The target is ribosomal protein L7Ae from Lachnospiraceae.

Target sequence: MQNRTISMIGIAAKAGKVVSGEFSTEKAIKEFKAYLVIVAKDASDNTKKKFKNSTDFYKVKYVELFDKDELGRCIGKEFRASIAVTDENLANAILKTID

Starting nanobody, numbered sequentially along the chain: QVQLQESGGGLVQAGGSLRLSCAASERTFFLNIMGWFRQGPGKEREFAAAISLIDGSTYYADSVKGRFTISRDNDKNTVYLQMNSLKPDDTAVYYCAAIRSPYIEDFALESKVKYWGQGTQVTVSS

In silico complex, binder last:
Amino acid sequence: MQNRTISMIGIAAKAGKVVSGEFSTEKAIKEFKAYLVIVAKDASDNTKKKFKNSTDFYKVKYVELFDKDELGRCIGKEFRASIAVTDENLANAILKTID
Amino acid sequence: QVQLQESGGGLVQAGGSLRLSCAASERTFFLNIMGWFRQGPGKEREFAAAISLIDGSTYYADSVKGRFTISRDNDKNTVYLQMNSLKPDDTAVYYCAAIRSPYIEDFALESKVKYWGQGTQVTVSS
Repeated sequence: MQNRTISMIGIAAKAGKVVSGEFSTEKAIKEFKAYLVIVAKDASDNTKKKFKNSTDFYKVKYVELFDKDELGRCIGKEFRASIAVTDENLANAILKTID
Repeated sequence: QVQLQESGGGLVQAGGSLRLSCAASERTFFLNIMGWFRQGPGKEREFAAAISLIDGSTYYADSVKGRFTISRDNDKNTVYLQMNSLKPDDTAVYYCAAIRSPYIEDFALESKVKYWGQGTQVTVSS
């Protein structure tokens, strides 16, 4: 259920284990700090292609979920096209809620 | 659950060769460096060889350079250690291991290894 996913992302953000924005997300991927990248379904095709390619290359889990407004609200921010979860256990917990 | 499984160990005469394999499961997909440690009788466990799953770069302990070759299979999630010109001093339990790091040299630091295989015995007779 999406409510559990939203809640778990919020917990990760409060714990300081989420970065957001294209630059910070890509940096976290390339530095091997990201375990899960979530890209908004209404992000541009270029944004989706970029992160799908970099997450495949750096062995990071990639999902497309929510719109930009919802994704921003999950972490207490305005519109966000992308986030990275930087804690392995929290990333796995979030993934368990996605089905 | 640990998902590293070694195979290929055994008994071999000095000067001979063995090839070890380590298969990794999808759960270990976060890990970008794989390789091998070994522990000889009465010795501390030591780094032997590592390979980056990203760019295929390799890193060897001086004691095995030129005799051991680490490689990754195109079938993915399997690494191999080809051991040539084996000496009695190469007798050890060989452990597959994996880490997540931007630096392949971090593999040599046993404290940074989170996932270990069960180990496979290699015995080199004189």

Every structure and change in binding here comes from a computer prediction, and none has been measured in the lab.

Q: Does F29V/I54P undermine what the parent, meaning the best design so far, does well?

A: Yes, predicted binding falls sharply. In the parent, CDR1's Phe29 rests against the target's Lys61, and CDR2's Ile54 against its Phe32, Phe57 and Lys59. Both swaps remove nonpolar surface, and proline also constrains the backbone. Either could explain why the variant finds no reliable placement.

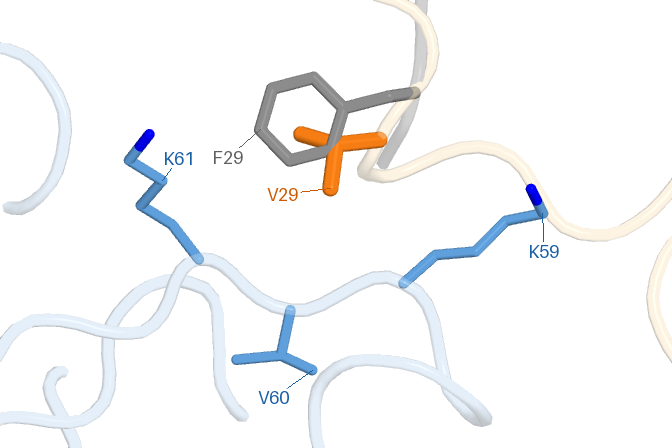
F29V near target Lys59, Val60 and Lys61, overlaid on the parent's pose, with the old side chain gray, the new one orange and target residues blue. In every panel, a dashed line is a polar contact in that particular model; only those that persist from model to model count as bonds in the text.

Q: True or false: with S101I/P102T, the nanobody no longer binds as well as the parent.

A: True, it is predicted to bind far less well. In CDR3, Ser101 grazes the target's Phe32 and Pro102 sits against it. Extra bulk at 101 or the loss of proline's rigid ring may unsettle the loop, though the variant's contacts are too uncertain to tell.

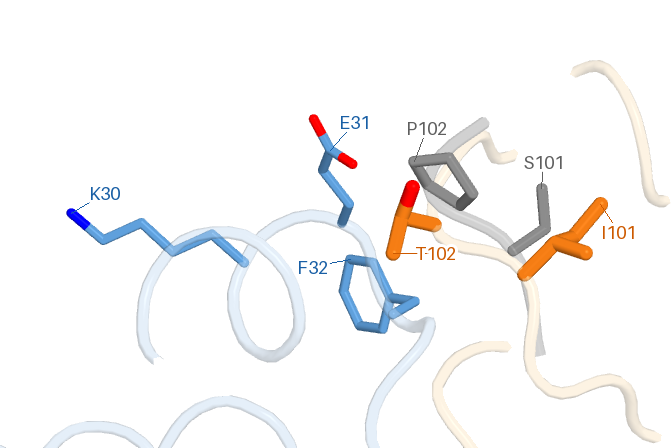
S101I/P102T on the parent's pose, beside target Glu31 and Phe32.

Q: Before I order F30N/R100F, does it hurt binding?

A: Yes, modelled binding suffers badly. The binder's Phe30 lies against target Tyr35 and Glu88. Its Arg100 hydrogen-bonds to the backbone of target Phe32, Ala34 and Lys59 while leaning on Phe32 and Tyr35. Phenylalanine's side chain cannot make those bonds, and asparagine cannot replace an aromatic face. No convincing complex emerges.

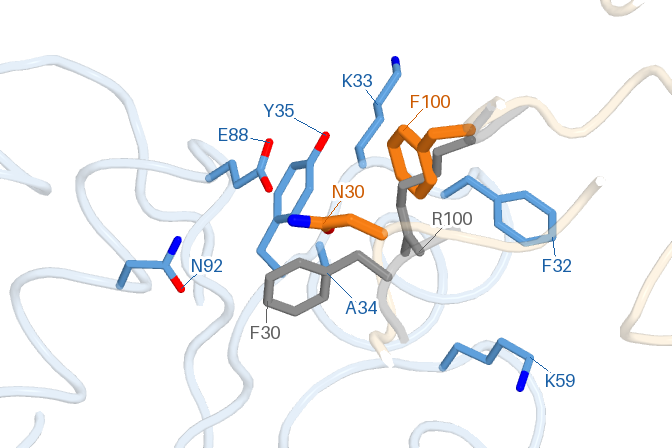
F30N/R100F on the parent's pose, with target Phe32, Ala34, Tyr35 and Glu88.

Q: Is F30W/R100N an upgrade?

A: No, it is a large predicted downgrade, with no dependable binding position. Tryptophan keeps a ring at 30 but needs more room beside the target's Tyr35. Asparagine can donate hydrogen bonds, yet is probably too short to reach all of Arg100's partners.

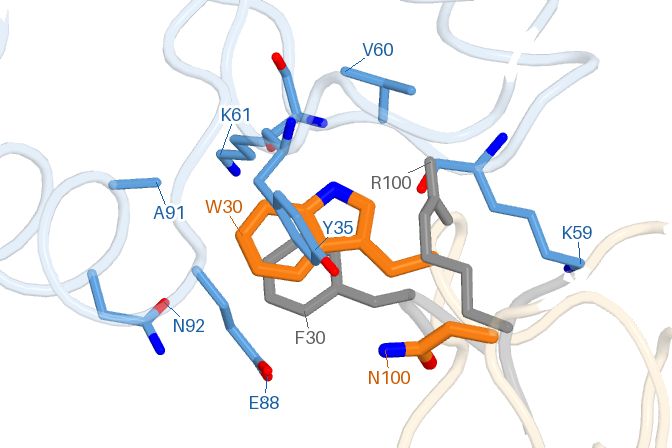
F30W/R100N on the parent's pose, with target Tyr35, Lys59 and Glu88.

Q: What is the expected outcome of F30Y/L53H?

A: Binding is likely impaired relative to the parent. Phe30 gains only a hydroxyl, while CDR2's Leu53, which lies along the target's Lys59, becomes more polar. Either contact may prefer a purely nonpolar partner, but the variant's placement is too doubtful to show it.

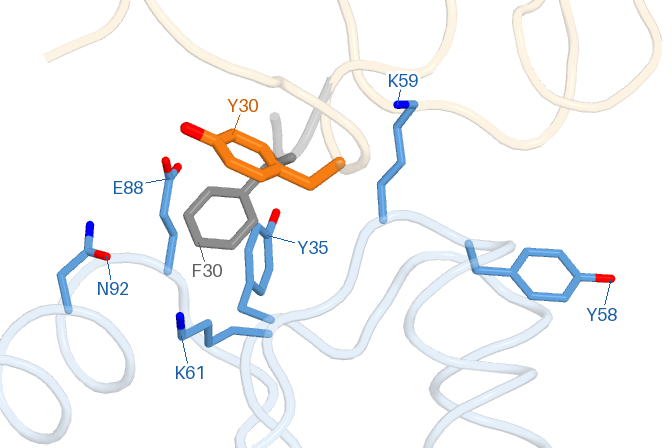
F30Y on the parent's pose, near target Tyr35 and Glu88.

Q: Does I54L/P102N undermine the parent's hold?

A: Yes, severely, in the prediction. Both original residues touch the target's Phe32. Leucine matches isoleucine's size but branches differently, and asparagine replaces a rigid ring with a polar amide. The model cannot settle on a complex, so neither swap can be singled out.

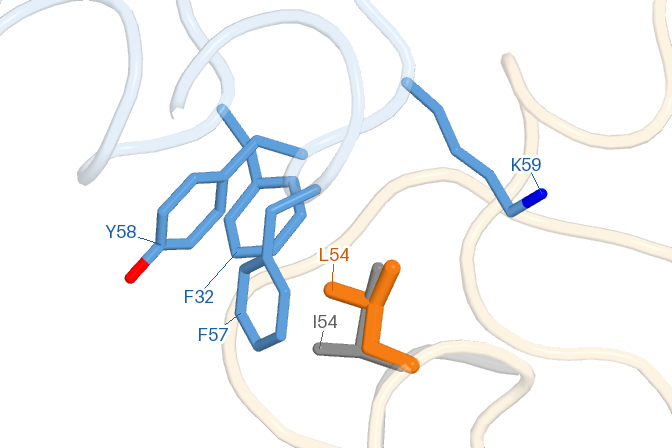
I54L on the parent's pose, facing target Phe32, Phe57 and Lys59.

Q: True or false: L53W/Y115R weakens binding.

A: True, computed binding is weaker. Tryptophan puts a much larger group where Leu53 meets the target's Lys59. CDR3's Tyr115 only brushes target Glu88, and although arginine could in principle pair with that acid, no trustworthy arrangement appears.

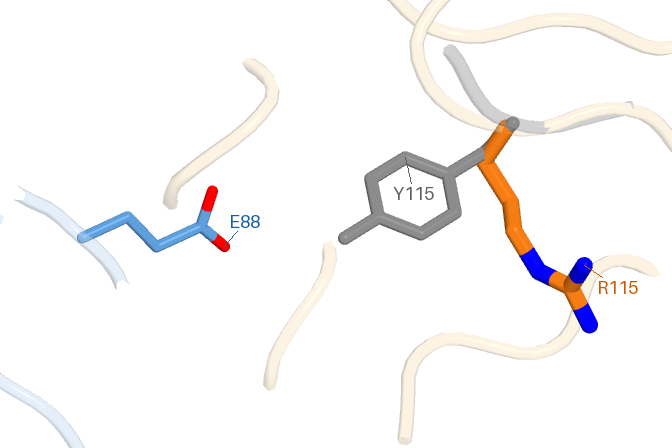
Y115R on the parent's pose, near target Glu88.

Q: If F30L/R100Q goes on the order sheet, will binding suffer?

A: Yes, heavily, says the prediction, which leaves the docking unresolved. Leucine offers the target's Tyr35 a greasy surface but no flat ring. Glutamine lacks arginine's reach and charge. Every replacement of Arg100 so far comes with a swap at 30, so their effects remain entangled.

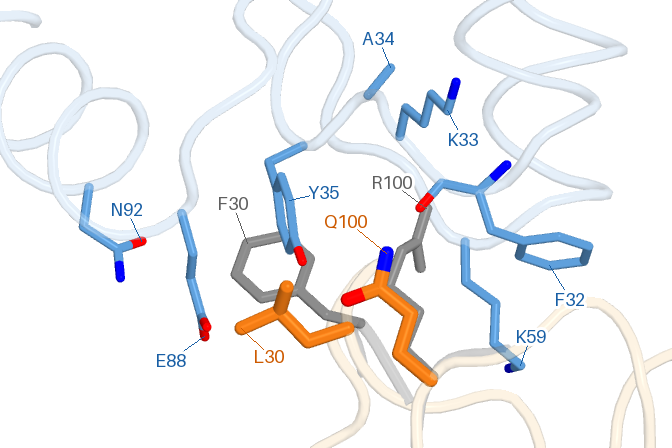
F30L/R100Q on the parent's pose, with target Phe32, Ala34, Tyr35 and Glu88.

Q: Is I54P/S101L an upgrade?

A: No, the model sees a steep downgrade and no clear way to dock. Proline again displaces Ile54 from the target's Phe32 and Phe57, and a bulky residue again replaces Ser101. Lost packing and a crowded CDR3 are both plausible causes.

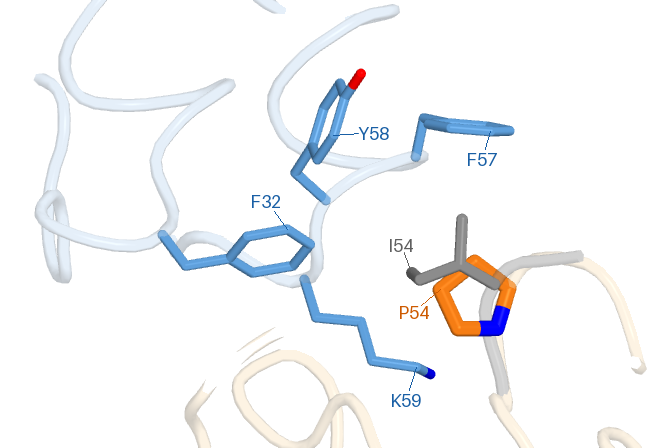
I54P on the parent's pose, facing target Phe32, Phe57 and Lys59.

Q: How is L31R/I54W expected to compare with the parent?

A: It is likely weaker. CDR1's Leu31 skims the target's Lys59, so arginine could bring like charges together. Tryptophan may be too large for Ile54's spot against the target's aromatic rings. With the variant's position uncertain, both remain guesses.

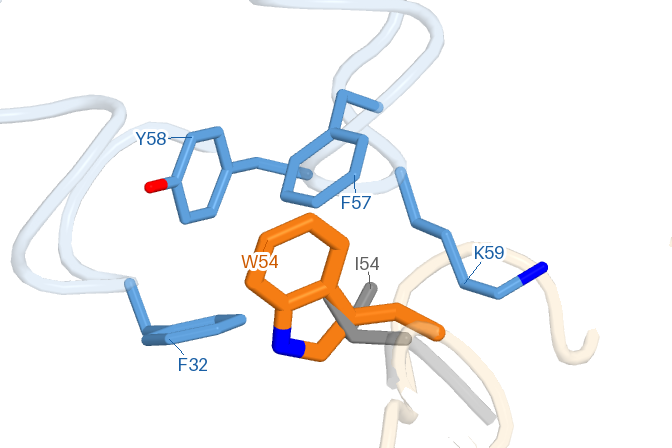
I54W on the parent's pose, facing target Phe32, Phe57 and Lys59.

Q: Does R27T/N32F undermine the interface?

A: Yes, predicted binding drops a long way. In CDR1, Arg27 has no lasting contact, while Asn32 nestles against the target's Phe32. A second ring might stack there, but no credible complex forms, perhaps because the space suits something smaller.

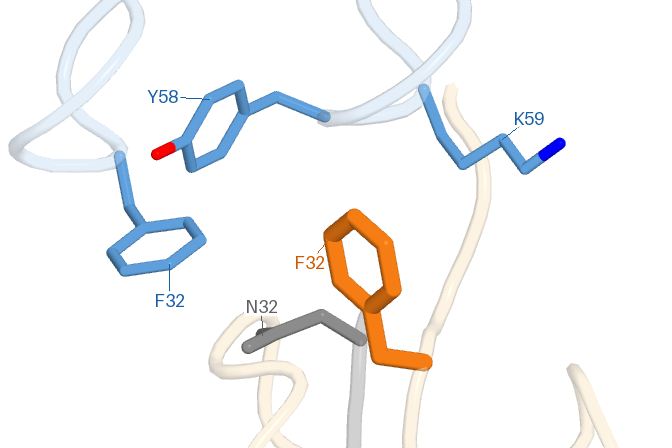
The binder's N32F swap beside target Phe32, Tyr58 and Lys59.

Q: True or false: with F29Y/S101G, the nanobody binds less well than the parent.

A: False, it is predicted to bind better. Tyr29 keeps the contact with target Lys61, adds one with Val60 and hydrogen-bonds to the backbone of Tyr35. Gly101 just grazes target Phe32, as serine did. The visible gains are at 29, but glycine may help by letting CDR3 relax. Both swaps carry forward into the new parent.

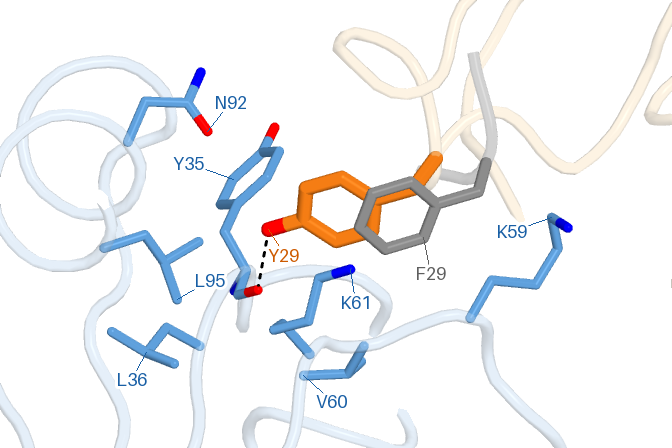
F29Y among target Tyr35, Val60 and Lys61.

Q: Before I order T28S/L31Q, does it hurt binding?

A: No, it helps modelled binding greatly. Ser28, like threonine, makes no lasting contact, and Gln31 only brushes target Lys59 and now Glu88. The gains lie elsewhere in CDR1: Glu26 forms a salt bridge with target Lys61, Phe30 also meets that lysine, and Tyr29 makes a backbone hydrogen bond to Lys59 while losing its bond to Tyr35. The swaps may let the loop seat differently. This variant becomes the parent.

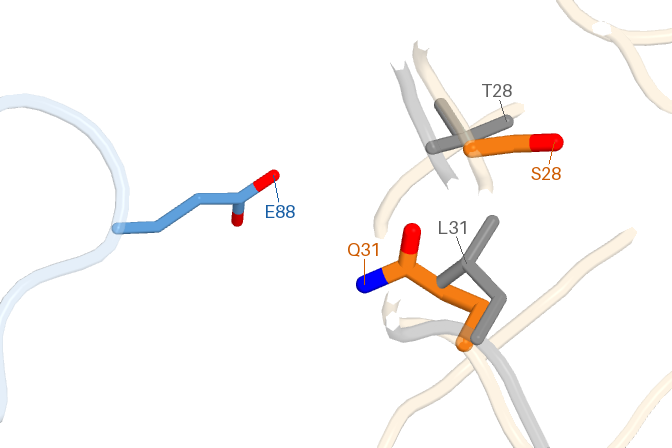
T28S/L31Q with target Glu88.

Q: Is Y29F/G101Y an upgrade?

A: No, it is a major predicted downgrade. Tyr29, which lies along target Lys59 and Lys61, loses its hydroxyl, and a large ring replaces glycine beside target Phe32. The variant cannot be placed reliably, which fits crowding at 101 without proving it.

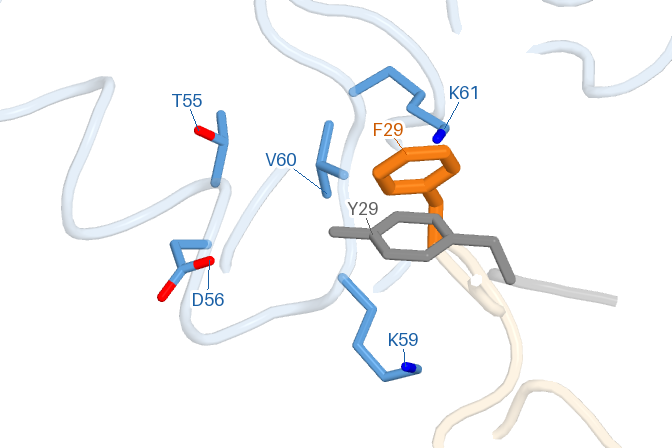
Y29F on the parent's pose, near target Lys59, Val60 and Lys61.

Q: What should we expect from Y29F/G101V?

A: Binding is likely much impaired. Phe29 only skims target Lys59, and Val101 touches target Phe32 as lightly as glycine did. The binder's Ile54 gains contact with Lys59, but Glu26 loses its salt bridge to Lys61 and Arg100 its bond to the Lys59 backbone. The disruption spans CDR1 and CDR3, and either swap could start it.

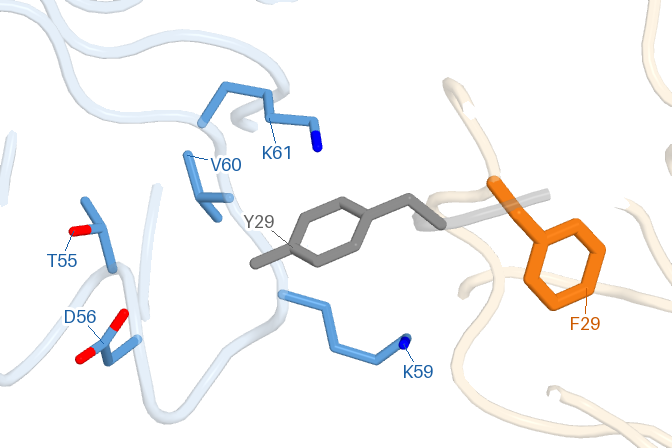
Y29F beside target Lys59, Val60 and Lys61.

Q: Does Q31H/K114H undermine what the parent does well?

A: Yes, the predicted loss is large, and the docking becomes uncertain. CDR3's Lys114 forms a salt bridge with target Glu88, which a shorter, mostly neutral histidine is unlikely to keep. Gln31 makes only light contacts, but its replacement may also disturb CDR1.

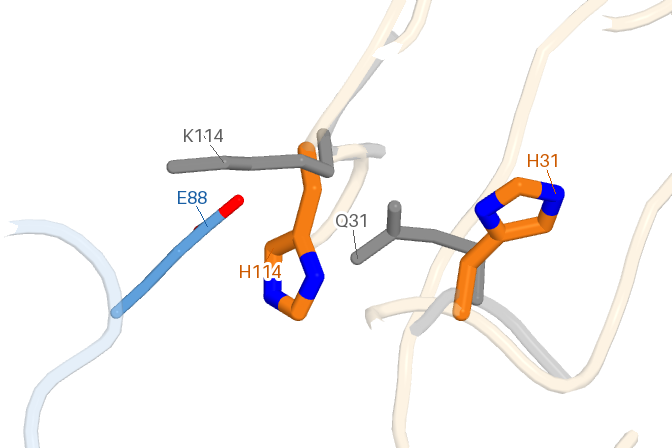
Q31H/K114H near target Glu88.

Q: True or false: Y29W/F30L leaves the nanobody binding less well.

A: True, far less well by prediction, with no well-defined complex. The parent's two neighboring rings together cover target Tyr35, Lys59, Lys61 and Glu88. Enlarging one and replacing the other with leucine probably spoils that fit.

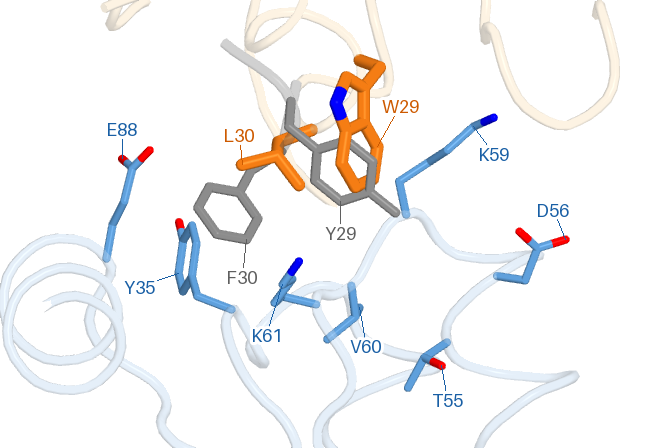
Y29W/F30L with target Tyr35, Lys59, Lys61 and Glu88.

The best design overall carries T28S/F29Y/L31Q/S101G. Its predicted binding is far better than the starting nanobody's, though the modelled interface is only moderately confident.

Final sequence: QVQLQESGGGLVQAGGSLRLSCAASERSYFQNIMGWFRQGPGKEREFAAAISLIDGSTYYADSVKGRFTISRDNDKNTVYLQMNSLKPDDTAVYYCAAIRGPYIEDFALESKVKYWGQGTQVTVSS

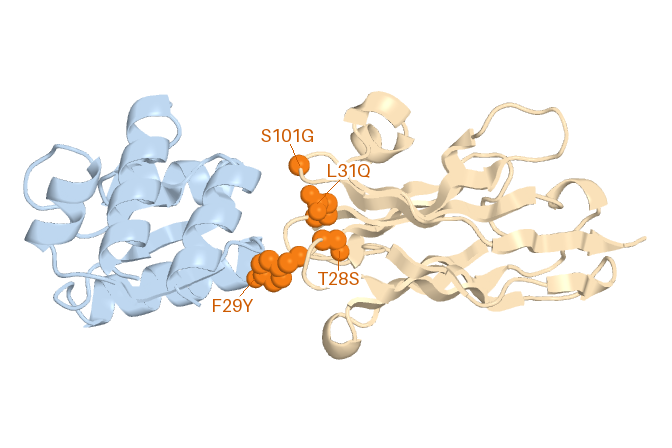
The final complex, with the target pale blue, the binder pale orange and side chains that differ from the start as orange spheres.

So what does this target want? Since all swaps came in pairs, the lessons for single positions are inferences. The predictions favor arginine at binder position 100, where it bonds to the backbone of target Phe32, Ala34, Tyr58 and Lys59. They favor compact side chains around the target's Phe32 loop: Asn32, Pro102 and Ile54, the last also reaching the helical Phe57. In CDR1, they favor Tyr29 along target Lys59 and Lys61, and Phe30 against the strand residues Tyr35 and Lys61 and the helical Glu88.

Polar partners complete the modelled interface. The binder's Glu26 pairs with target Lys61, while its Lys114 and Tyr115 engage Glu88. Ser28, Gln31 and Gly101 touch little and may matter through loop shape. The binder's Arg27 sits near the like-charged target Lys96, a possible liability.

The predictions argue against bulk at 101, tryptophan at 29, 30, 53 or 54, proline at 54, and giving up Phe30, Arg100 or Lys114. They favor keeping those anchors and making modest changes around them.